The target is an NTP-binding protein from Gammaproteobacteria.

Target sequence: MTKRPERAPRTIALRGDLTAREVPGRYAESLAWRRANALPVAVDLAGVGRTDSSVLALLLEWQAWAHASGTAIEFHNPPAALKTFASLSAASPLLGWPEDTPASQG

Starting nanobody, numbered sequentially along the chain: QVKLEESGGGLVQAGGSLRLSCAASGSIDDNYAVGWFRQAPGKEREFVADIDSFDGSTYYADSVKGRFTIYRDNYKNTVYLQMNSLKPEDTAVYYCNADDLFRFEDYWGQGTQVTVSS

Co-folded model of the target and the binder:
Amino acid sequence: MTKRPERAPRTIALRGDLTAREVPGRYAESLAWRRANALPVAVDLAGVGRTDSSVLALLLEWQAWAHASGTAIEFHNPPAALKTFASLSAASPLLGWPEDTPASQG
Amino acid sequence: QVKLEESGGGLVQAGGSLRLSCAASGSIDDNYAVGWFRQAPGKEREFVADIDSFDGSTYYADSVKGRFTIYRDNYKNTVYLQMNSLKPEDTAVYYCNADDLFRFEDYWGQGTQVTVSS
């Protein structure tokens, strides 16, 4: 008897405002991933609206879970503000984002 | 919550075709896989096909590859299963399933009967 096959690697999309107001809820929901030992391979941020630096803590926590499991999560299409927060916190390499060029540092 | 309603089942002769529809009401975002399972009498429910809401990737059980096609109409929030070259072994109740890939929660329809006569 055939059960659902192992799902191919999945991308999770985040949409709408994602600030300190929303982040705790998204974190709580993501605990299902740890419980199931089934992290996404990528998180798409293209649909994120308003955001603040609390999102950085969320994404870094998810990456820590992945690294502890011997893998990594790709974070795609970050809003410009989030890239700036990551650069200022020296977190860009952990999220797979290029750092600002020296010329842009002015 | 997501509610699912299947339609399109019926009786068809072997070699024939049917198209099943699954209409979703409620919030379906990009983090779902929507598709079909089937269950014949006295057997376990088995996976048939699904389509990923994020990128439209499709997955099929080996027993239906090349004969069944899954696709969706985003305007109607509906997923279709086109079933061609039907065999008596395809006789089952077909259930729509919406799998929340973020929260790992499933939603199921009530099922639609497909009967393929030899």

All structures and binding changes described here are a computational model's predictions, not experimental observations.

The first candidate puts leucine in place of Asp99 and aspartate in place of Phe102, both in the binder's CDR3. The result is a large predicted loss, and the complex can no longer be modelled reliably. Asp99 forms salt bridges with the target's Arg4 and Arg7, while Phe102 nestles among the target's Ile12, Arg26, Glu29, Ser30, Trp33 and Trp62. Either replacement could be responsible.

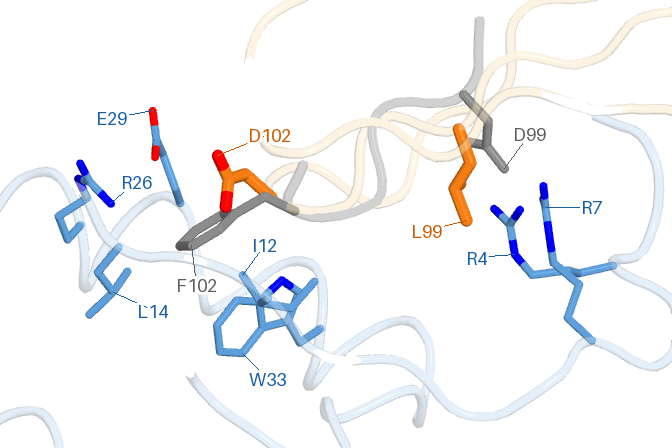
Aspartate at 102 and leucine at 99 near target Arg4, Arg7, Ile12 and Trp33, with old side chains gray, new ones orange and target residues blue. Throughout, dashed lines are the polar contacts of just the one model drawn; the discussion ignores those that don't recur across predictions.

With alanine in place of Asp30 in CDR1 and isoleucine in place of Phe102, the binder is predicted to bind far more weakly. No dependable binding mode emerges. Alanine cannot keep Asp30's salt bridge to the target's Arg15, and branched isoleucine may fit poorly where a flat ring sat, but the two effects cannot be separated.

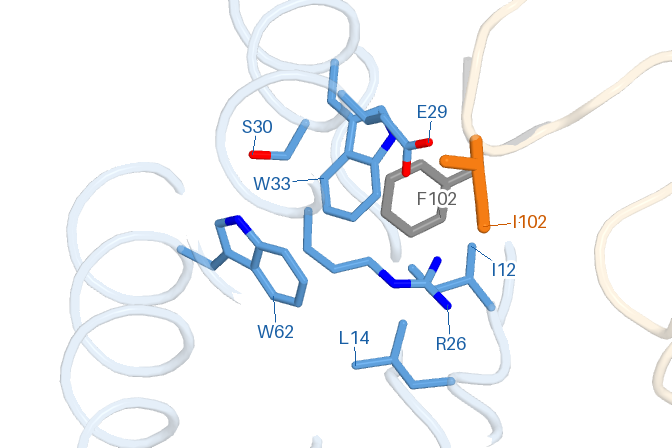
Isoleucine at 102, with target Ile12, Arg26, Trp33 and Trp62.

Next comes alanine in place of Phe102 alone. Predicted affinity decreases sharply, and the binder's position again becomes uncertain. The backbone at 102 hydrogen-bonds to the target's Trp33, which alanine could in principle still do, so the loss probably reflects the missing ring and the space it filled.

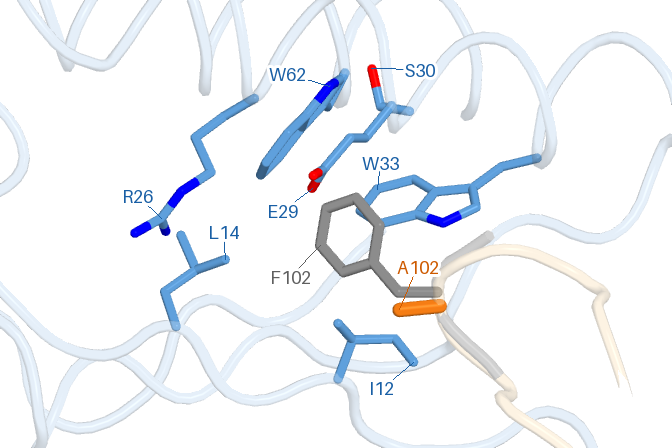
Alanine at 102, with target Ile12, Leu14, Trp33 and Trp62.

Asparagine in place of Leu101 in CDR3 is predicted to be harmless, and the starting design remains the running best. Leucine touches the target's Arg7 and Arg10. Asparagine gives up Arg7 but keeps both the contact and the backbone hydrogen bond with Arg10, suggesting that this position does not need a hydrophobic side chain.

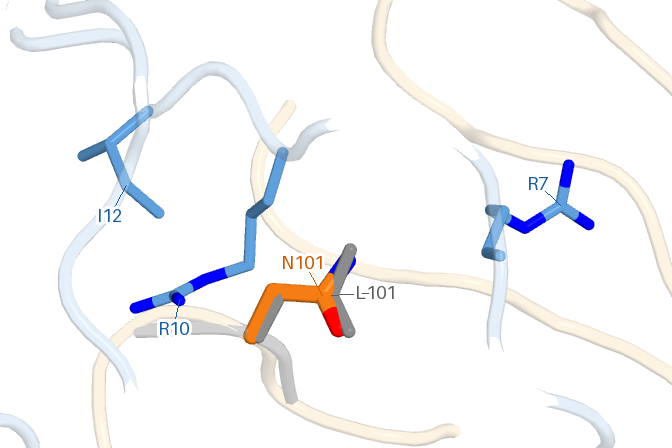
Asparagine at 101, with target Arg7, Arg10 and Ile12.

Tyrosine in place of Asp99, together with aspartate in place of Leu101, gives a predicted gain. Tyr99 lies against the target's Arg4, though the old salt bridges to Arg4 and Arg7 are gone. Asp101 keeps the backbone hydrogen bond to the target's Arg10 and adds a salt bridge to it, while the binder's Tyr59 now touches Arg7. Aromatic rings and acids can both suit arginine, so neither replacement can claim the credit alone. Both carry forward in the new running best.

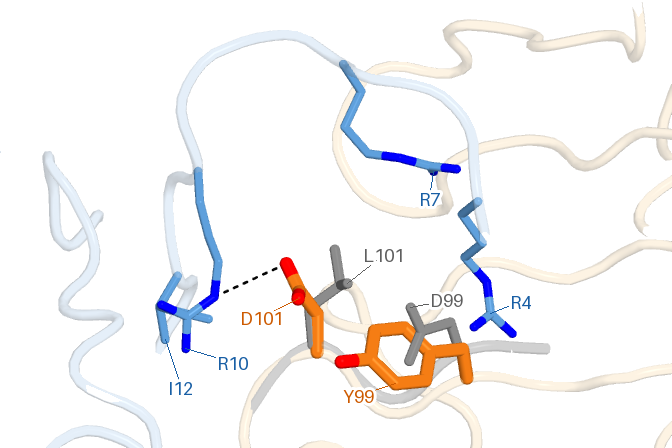
Aspartate at 101 and tyrosine at 99, with target Arg4, Arg7 and Arg10.

On this background, aspartate in place of Phe102 and methionine in place of Asp106, also in CDR3, are predicted to be very harmful. The model finds no convincing arrangement for the complex. Methionine cannot make Asp106's salt bridge to the target's Arg4, and aspartate would bring a charge into the ring's partly hydrophobic site. Losing Phe102 may be enough, given the earlier alanine result.

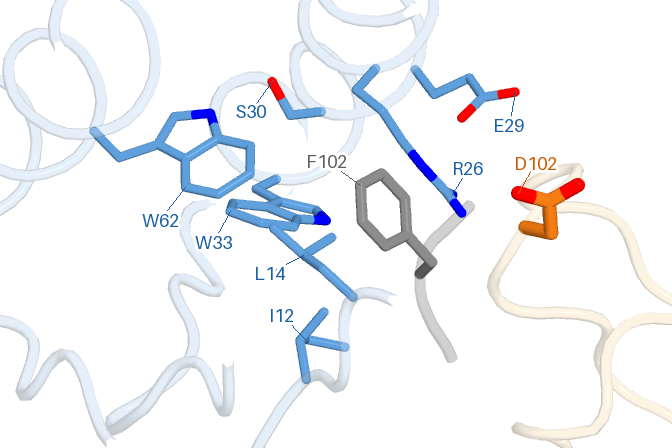
Aspartate at 102, overlaid on the earlier design's pose, with target Ile12, Glu29 and Trp33.

Threonine in place of Arg103 in CDR3 leaves predicted affinity about the same and is not kept. Arginine forms a salt bridge with the target's Glu29 but also sits near its positively charged Arg26. Threonine simply touches Glu29. Removing an attraction and a repulsion together may roughly cancel out.

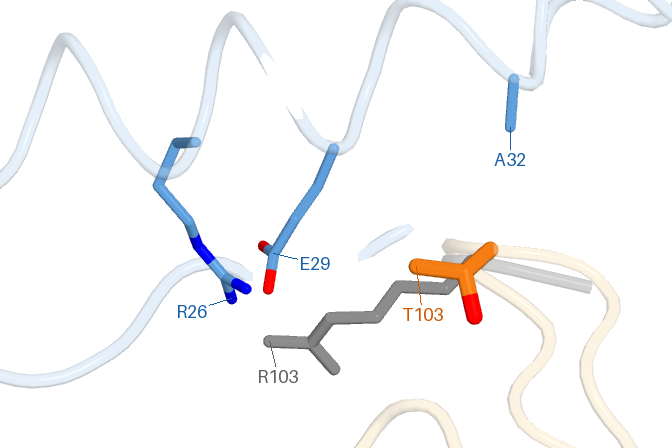
Threonine at 103, with target Arg26, Glu29 and Ala32.

A candidate with glutamine in place of Asp30 and histidine in place of Phe102 is predicted to bind much worse. Its placement is too uncertain to read contacts from. Glutamine lacks the charge that paired with the target's Arg15, and histidine, though aromatic, is smaller and more polar than phenylalanine. Either difference might matter.

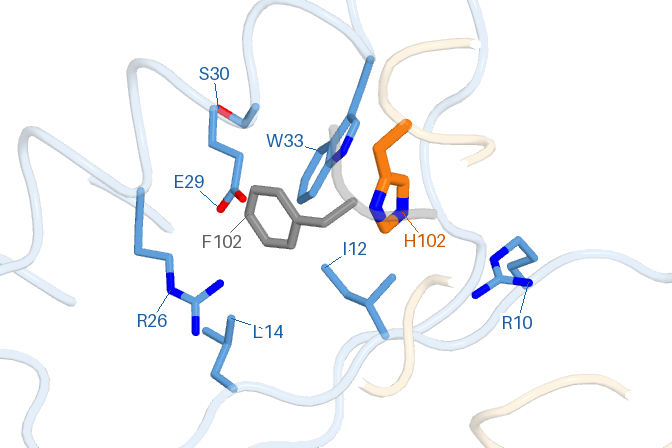
Histidine at 102, with target Ile12, Arg26, Glu29 and Trp33.

Pairing lysine in place of Arg103 with histidine in place of Phe104, its CDR3 neighbour, produces a large predicted loss. Lysine preserves the salt bridge to the target's Glu29. Phe104 rests against the target's Arg10, Ala32, Trp33, Ala36 and Ala38, whereas histidine reaches only Ala32 and Trp33, hydrogen-bonding to the Ala32 backbone. The binder's Asp101 also loses its backbone bond to Arg10. A polar ring on this largely nonpolar patch is the likelier cause, although it is not tested alone.

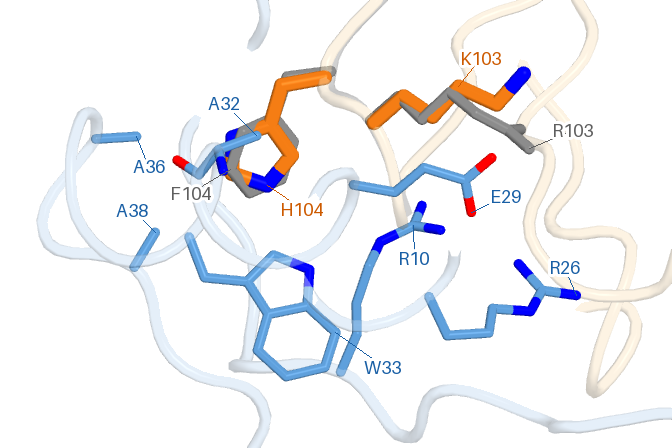
Histidine at 104 and lysine at 103, with target Arg10, Glu29, Ala32 and Trp33.

Leucine in place of Phe104 makes no appreciable difference to predicted binding, so the running best stands. Like histidine, leucine touches only the target's Ala32 and Trp33, while the binder's Asp101 picks up a contact with Ile12. The comparison suggests that nonpolar character matters more here than covering the whole patch.

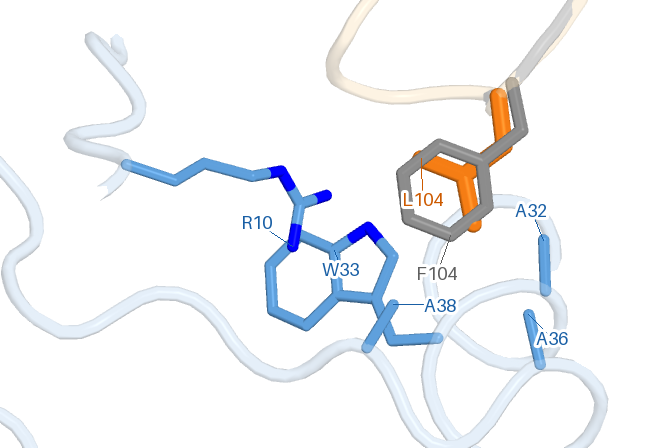
Leucine at 104, with target Ala32, Trp33, Ala36 and Ala38.

With asparagine in place of Tyr59 in CDR2 and leucine in place of Asn97 in CDR3, predicted affinity decreases steeply. The model cannot settle on a binding mode. In the running best, Tyr59 lies along the target's Pro5 and Arg7 and hydrogen-bonds to the Ala8 backbone, while Asn97 hydrogen-bonds to Arg4. Both replacements threaten the hold on the target's N-terminal loop, and their shares are unknown.

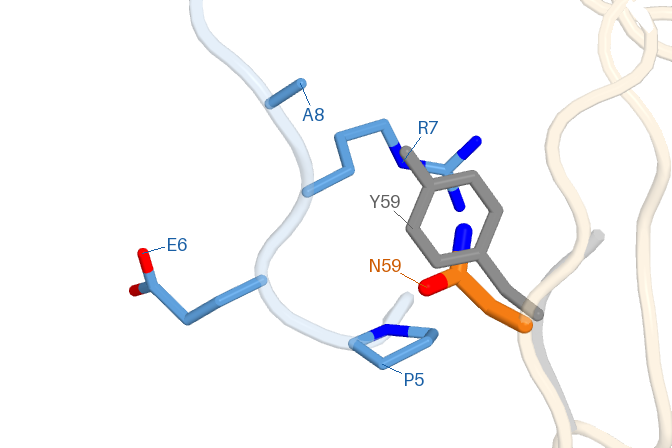
Asparagine at 59, overlaid on the earlier design's pose, with target Pro5, Arg7 and Ala8.

The candidate carrying valine in place of Asn31 in CDR1 is predicted to bind far worse, with no trustworthy model of the complex. Asn31 sits against Ile12 and Ala13 in a target strand and hydrogen-bonds to the Ala13 backbone. Valine's side chain cannot make that bond, which may be what holds CDR1 against the strand.

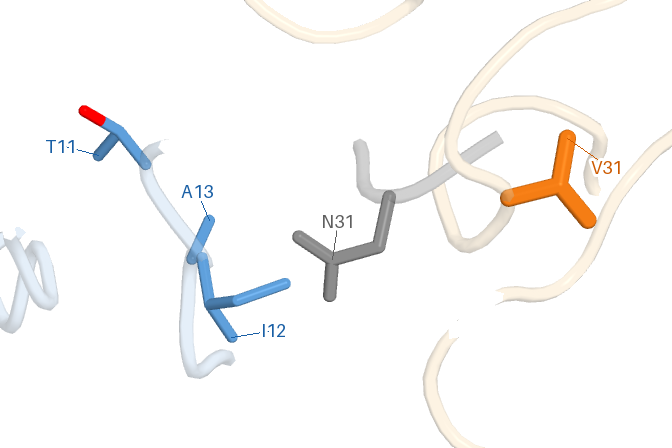
Valine at 31, overlaid on the earlier design's pose, with target Thr11, Ile12 and Ala13.

Phenylalanine in place of Arg103, combined with tyrosine in place of Phe104, is predicted to be strongly harmful. The binder's placement is again doubtful. Position 103 can no longer form a salt bridge with the target's Glu29, and position 104 brings a hydroxyl to the patch around Trp33. Since threonine was tolerated at 103, the lost salt bridge alone is an unlikely explanation.

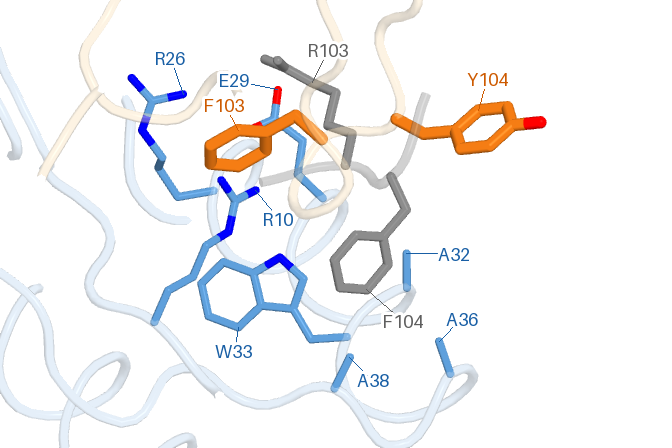
Tyrosine at 104 and phenylalanine at 103, with target Glu29, Ala32, Trp33 and Ala38.

Methionine in place of Tyr59 brings a predicted loss. It still touches the target's Pro5 and Arg7, but the hydrogen bond to the Ala8 backbone disappears. Contact alone therefore seems insufficient here, with tyrosine's hydroxyl, and perhaps its rigid ring, contributing something extra.

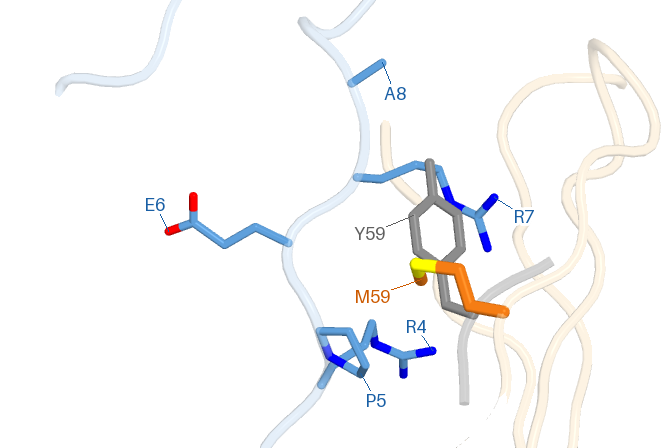
Methionine at 59, with target Pro5, Arg7 and Ala8.

Given glutamate in place of Phe104, the binder is predicted to bind much more weakly. Glutamate forms a salt bridge with the target's Arg10 and still touches Trp33, but leaves Ala32, Ala36 and Ala38. The new charge pair apparently cannot repay the cost of putting an acid on a mostly nonpolar surface.

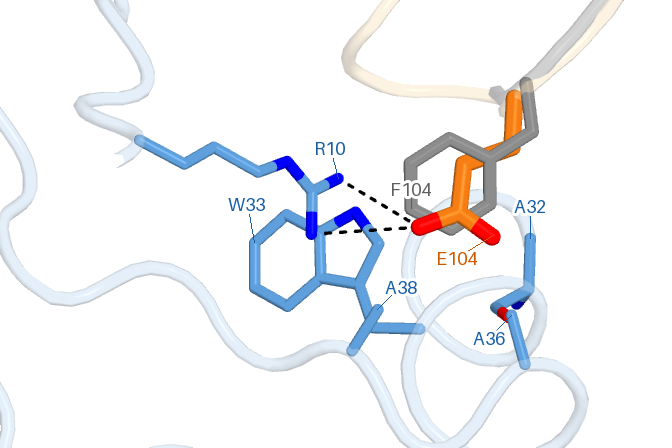
Glutamate at 104, with target Arg10, Ala32 and Trp33.

With glutamate in place of Asp101, predicted affinity increases. The backbone hydrogen bond to the target's Arg10 persists, but aspartate's salt bridge and side-chain contact with it are absent, so the contacts do not explain the gain. This candidate, with Tyr99 and Glu101, becomes the running best.

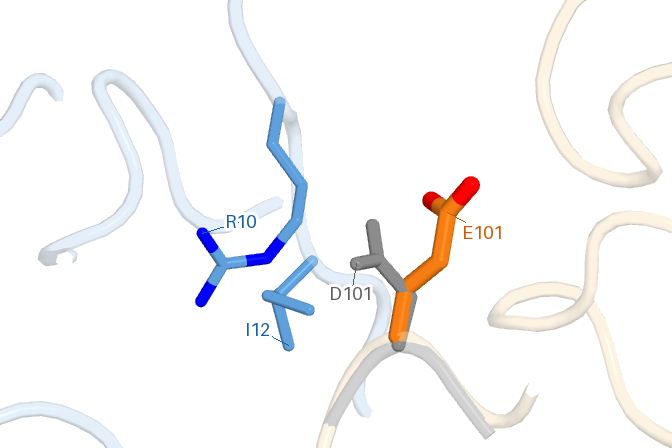
Glutamate at 101, with target Arg10 and Ile12.

Phenylalanine in place of Arg103, now on its own, is predicted to be harmless but is not carried forward. The ring rests against the target's Glu29 and Ala32, and the binder's Phe104 gives up its own Ala32 contact. As with threonine, both the Glu29 salt bridge and the repulsion from Arg26 vanish. This points to Tyr104 as the trouble in the earlier pair, though the background differs at 101.

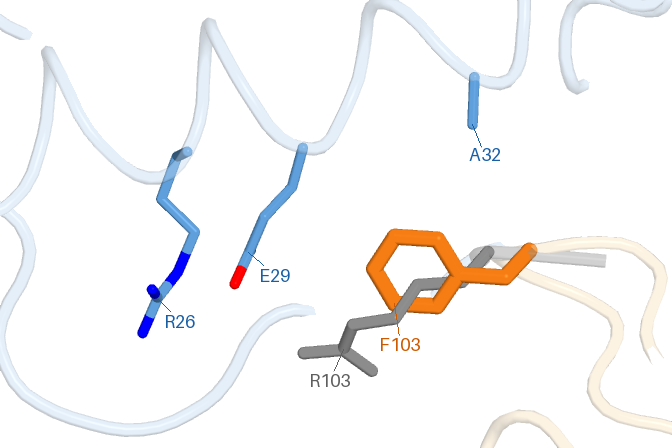
Phenylalanine at 103, with target Arg26, Glu29 and Ala32.

A large predicted loss follows from arginine in place of Phe104. Arginine touches the target's Ala32, Trp33 and Ala38 and hydrogen-bonds to the Ala38 backbone, but loses Arg10 and Ala36. The binder's Glu101 trades its backbone bond to Arg10 for a salt bridge. With both charges faring poorly at 104, the likely common problem is polarity.

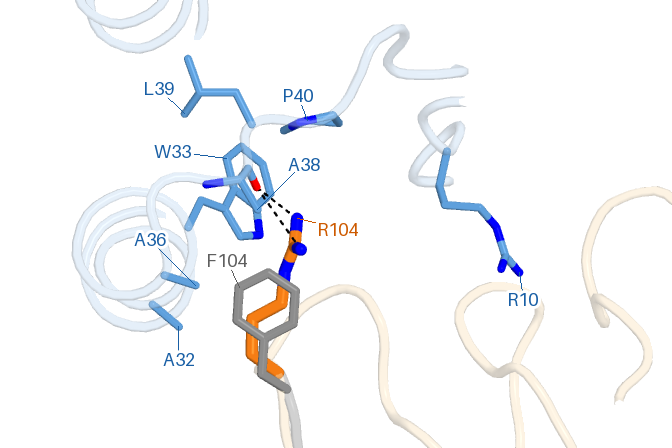
Arginine at 104, with target Arg10, Ala32, Trp33 and Ala38.

A candidate with lysine in place of Tyr59 and lysine in place of Arg103 is predicted to bind worse. Lys59 touches the target's Arg7 but lacks the bond to the Ala8 backbone, and Lys103 touches Glu29 without a salt bridge. New links from the binder's Ser57 and Glu101 to Arg7 do not appear to compensate. Earlier single replacements make position 59 the stronger suspect, though this pair cannot confirm it.

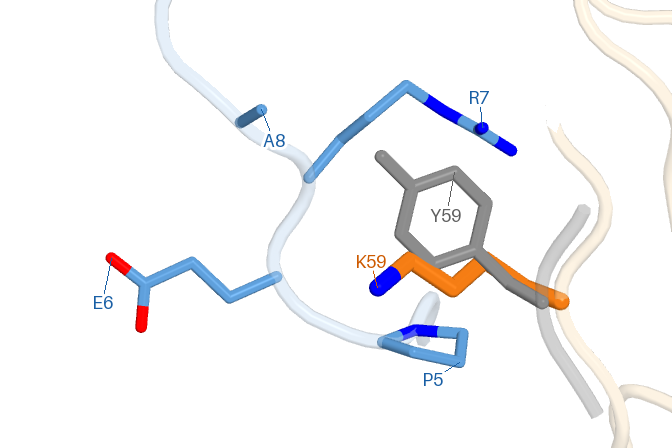
Lysine at 59, with target Pro5, Arg7 and Ala8.

The best design overall has tyrosine in place of Asp99 and glutamate in place of the original Leu101. It is predicted to bind much more tightly than the starting nanobody, with moderate confidence in the modelled interface.

Final sequence: QVKLEESGGGLVQAGGSLRLSCAASGSIDDNYAVGWFRQAPGKEREFVADIDSFDGSTYYADSVKGRFTIYRDNYKNTVYLQMNSLKPEDTAVYYCNAYDEFRFEDYWGQGTQVTVSS

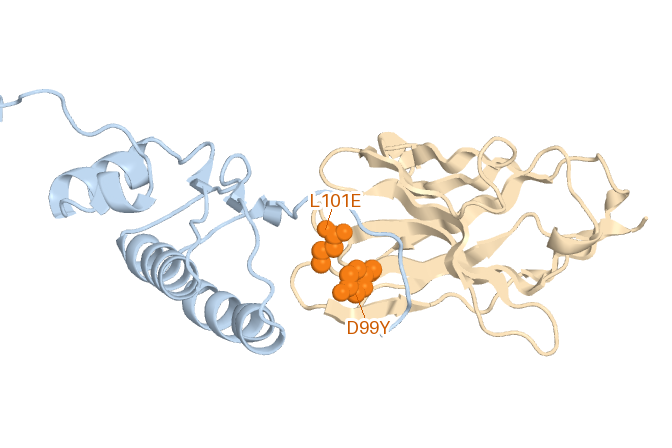
The whole final complex, with the target pale blue, the binder pale orange and side chains that differ from the start as orange spheres.

For this target, the predictions favor nonpolar CDR3 side chains around its Trp33. Phenylalanine is the choice at binder position 102, where every candidate lacking it suffers a large predicted loss. Position 104 accepts phenylalanine or leucine, while charged and probably other polar side chains are best avoided there, even when they add a salt bridge or hydrogen bond. Position 103 is permissive, taking arginine, threonine or phenylalanine.

Along the target's arginine-rich N-terminal loop, the predictions favor an acid at binder position 101, preferably glutamate, alongside Tyr99 against Arg4. They also favor keeping the binder's Asn31 and Tyr59, whose side chains hydrogen-bond to the target's backbone at Ala13 and Ala8. The binder's Asp30, Asn97 and Asp106 supply polar partners for target arginines and are prudent to retain, although none is tested alone.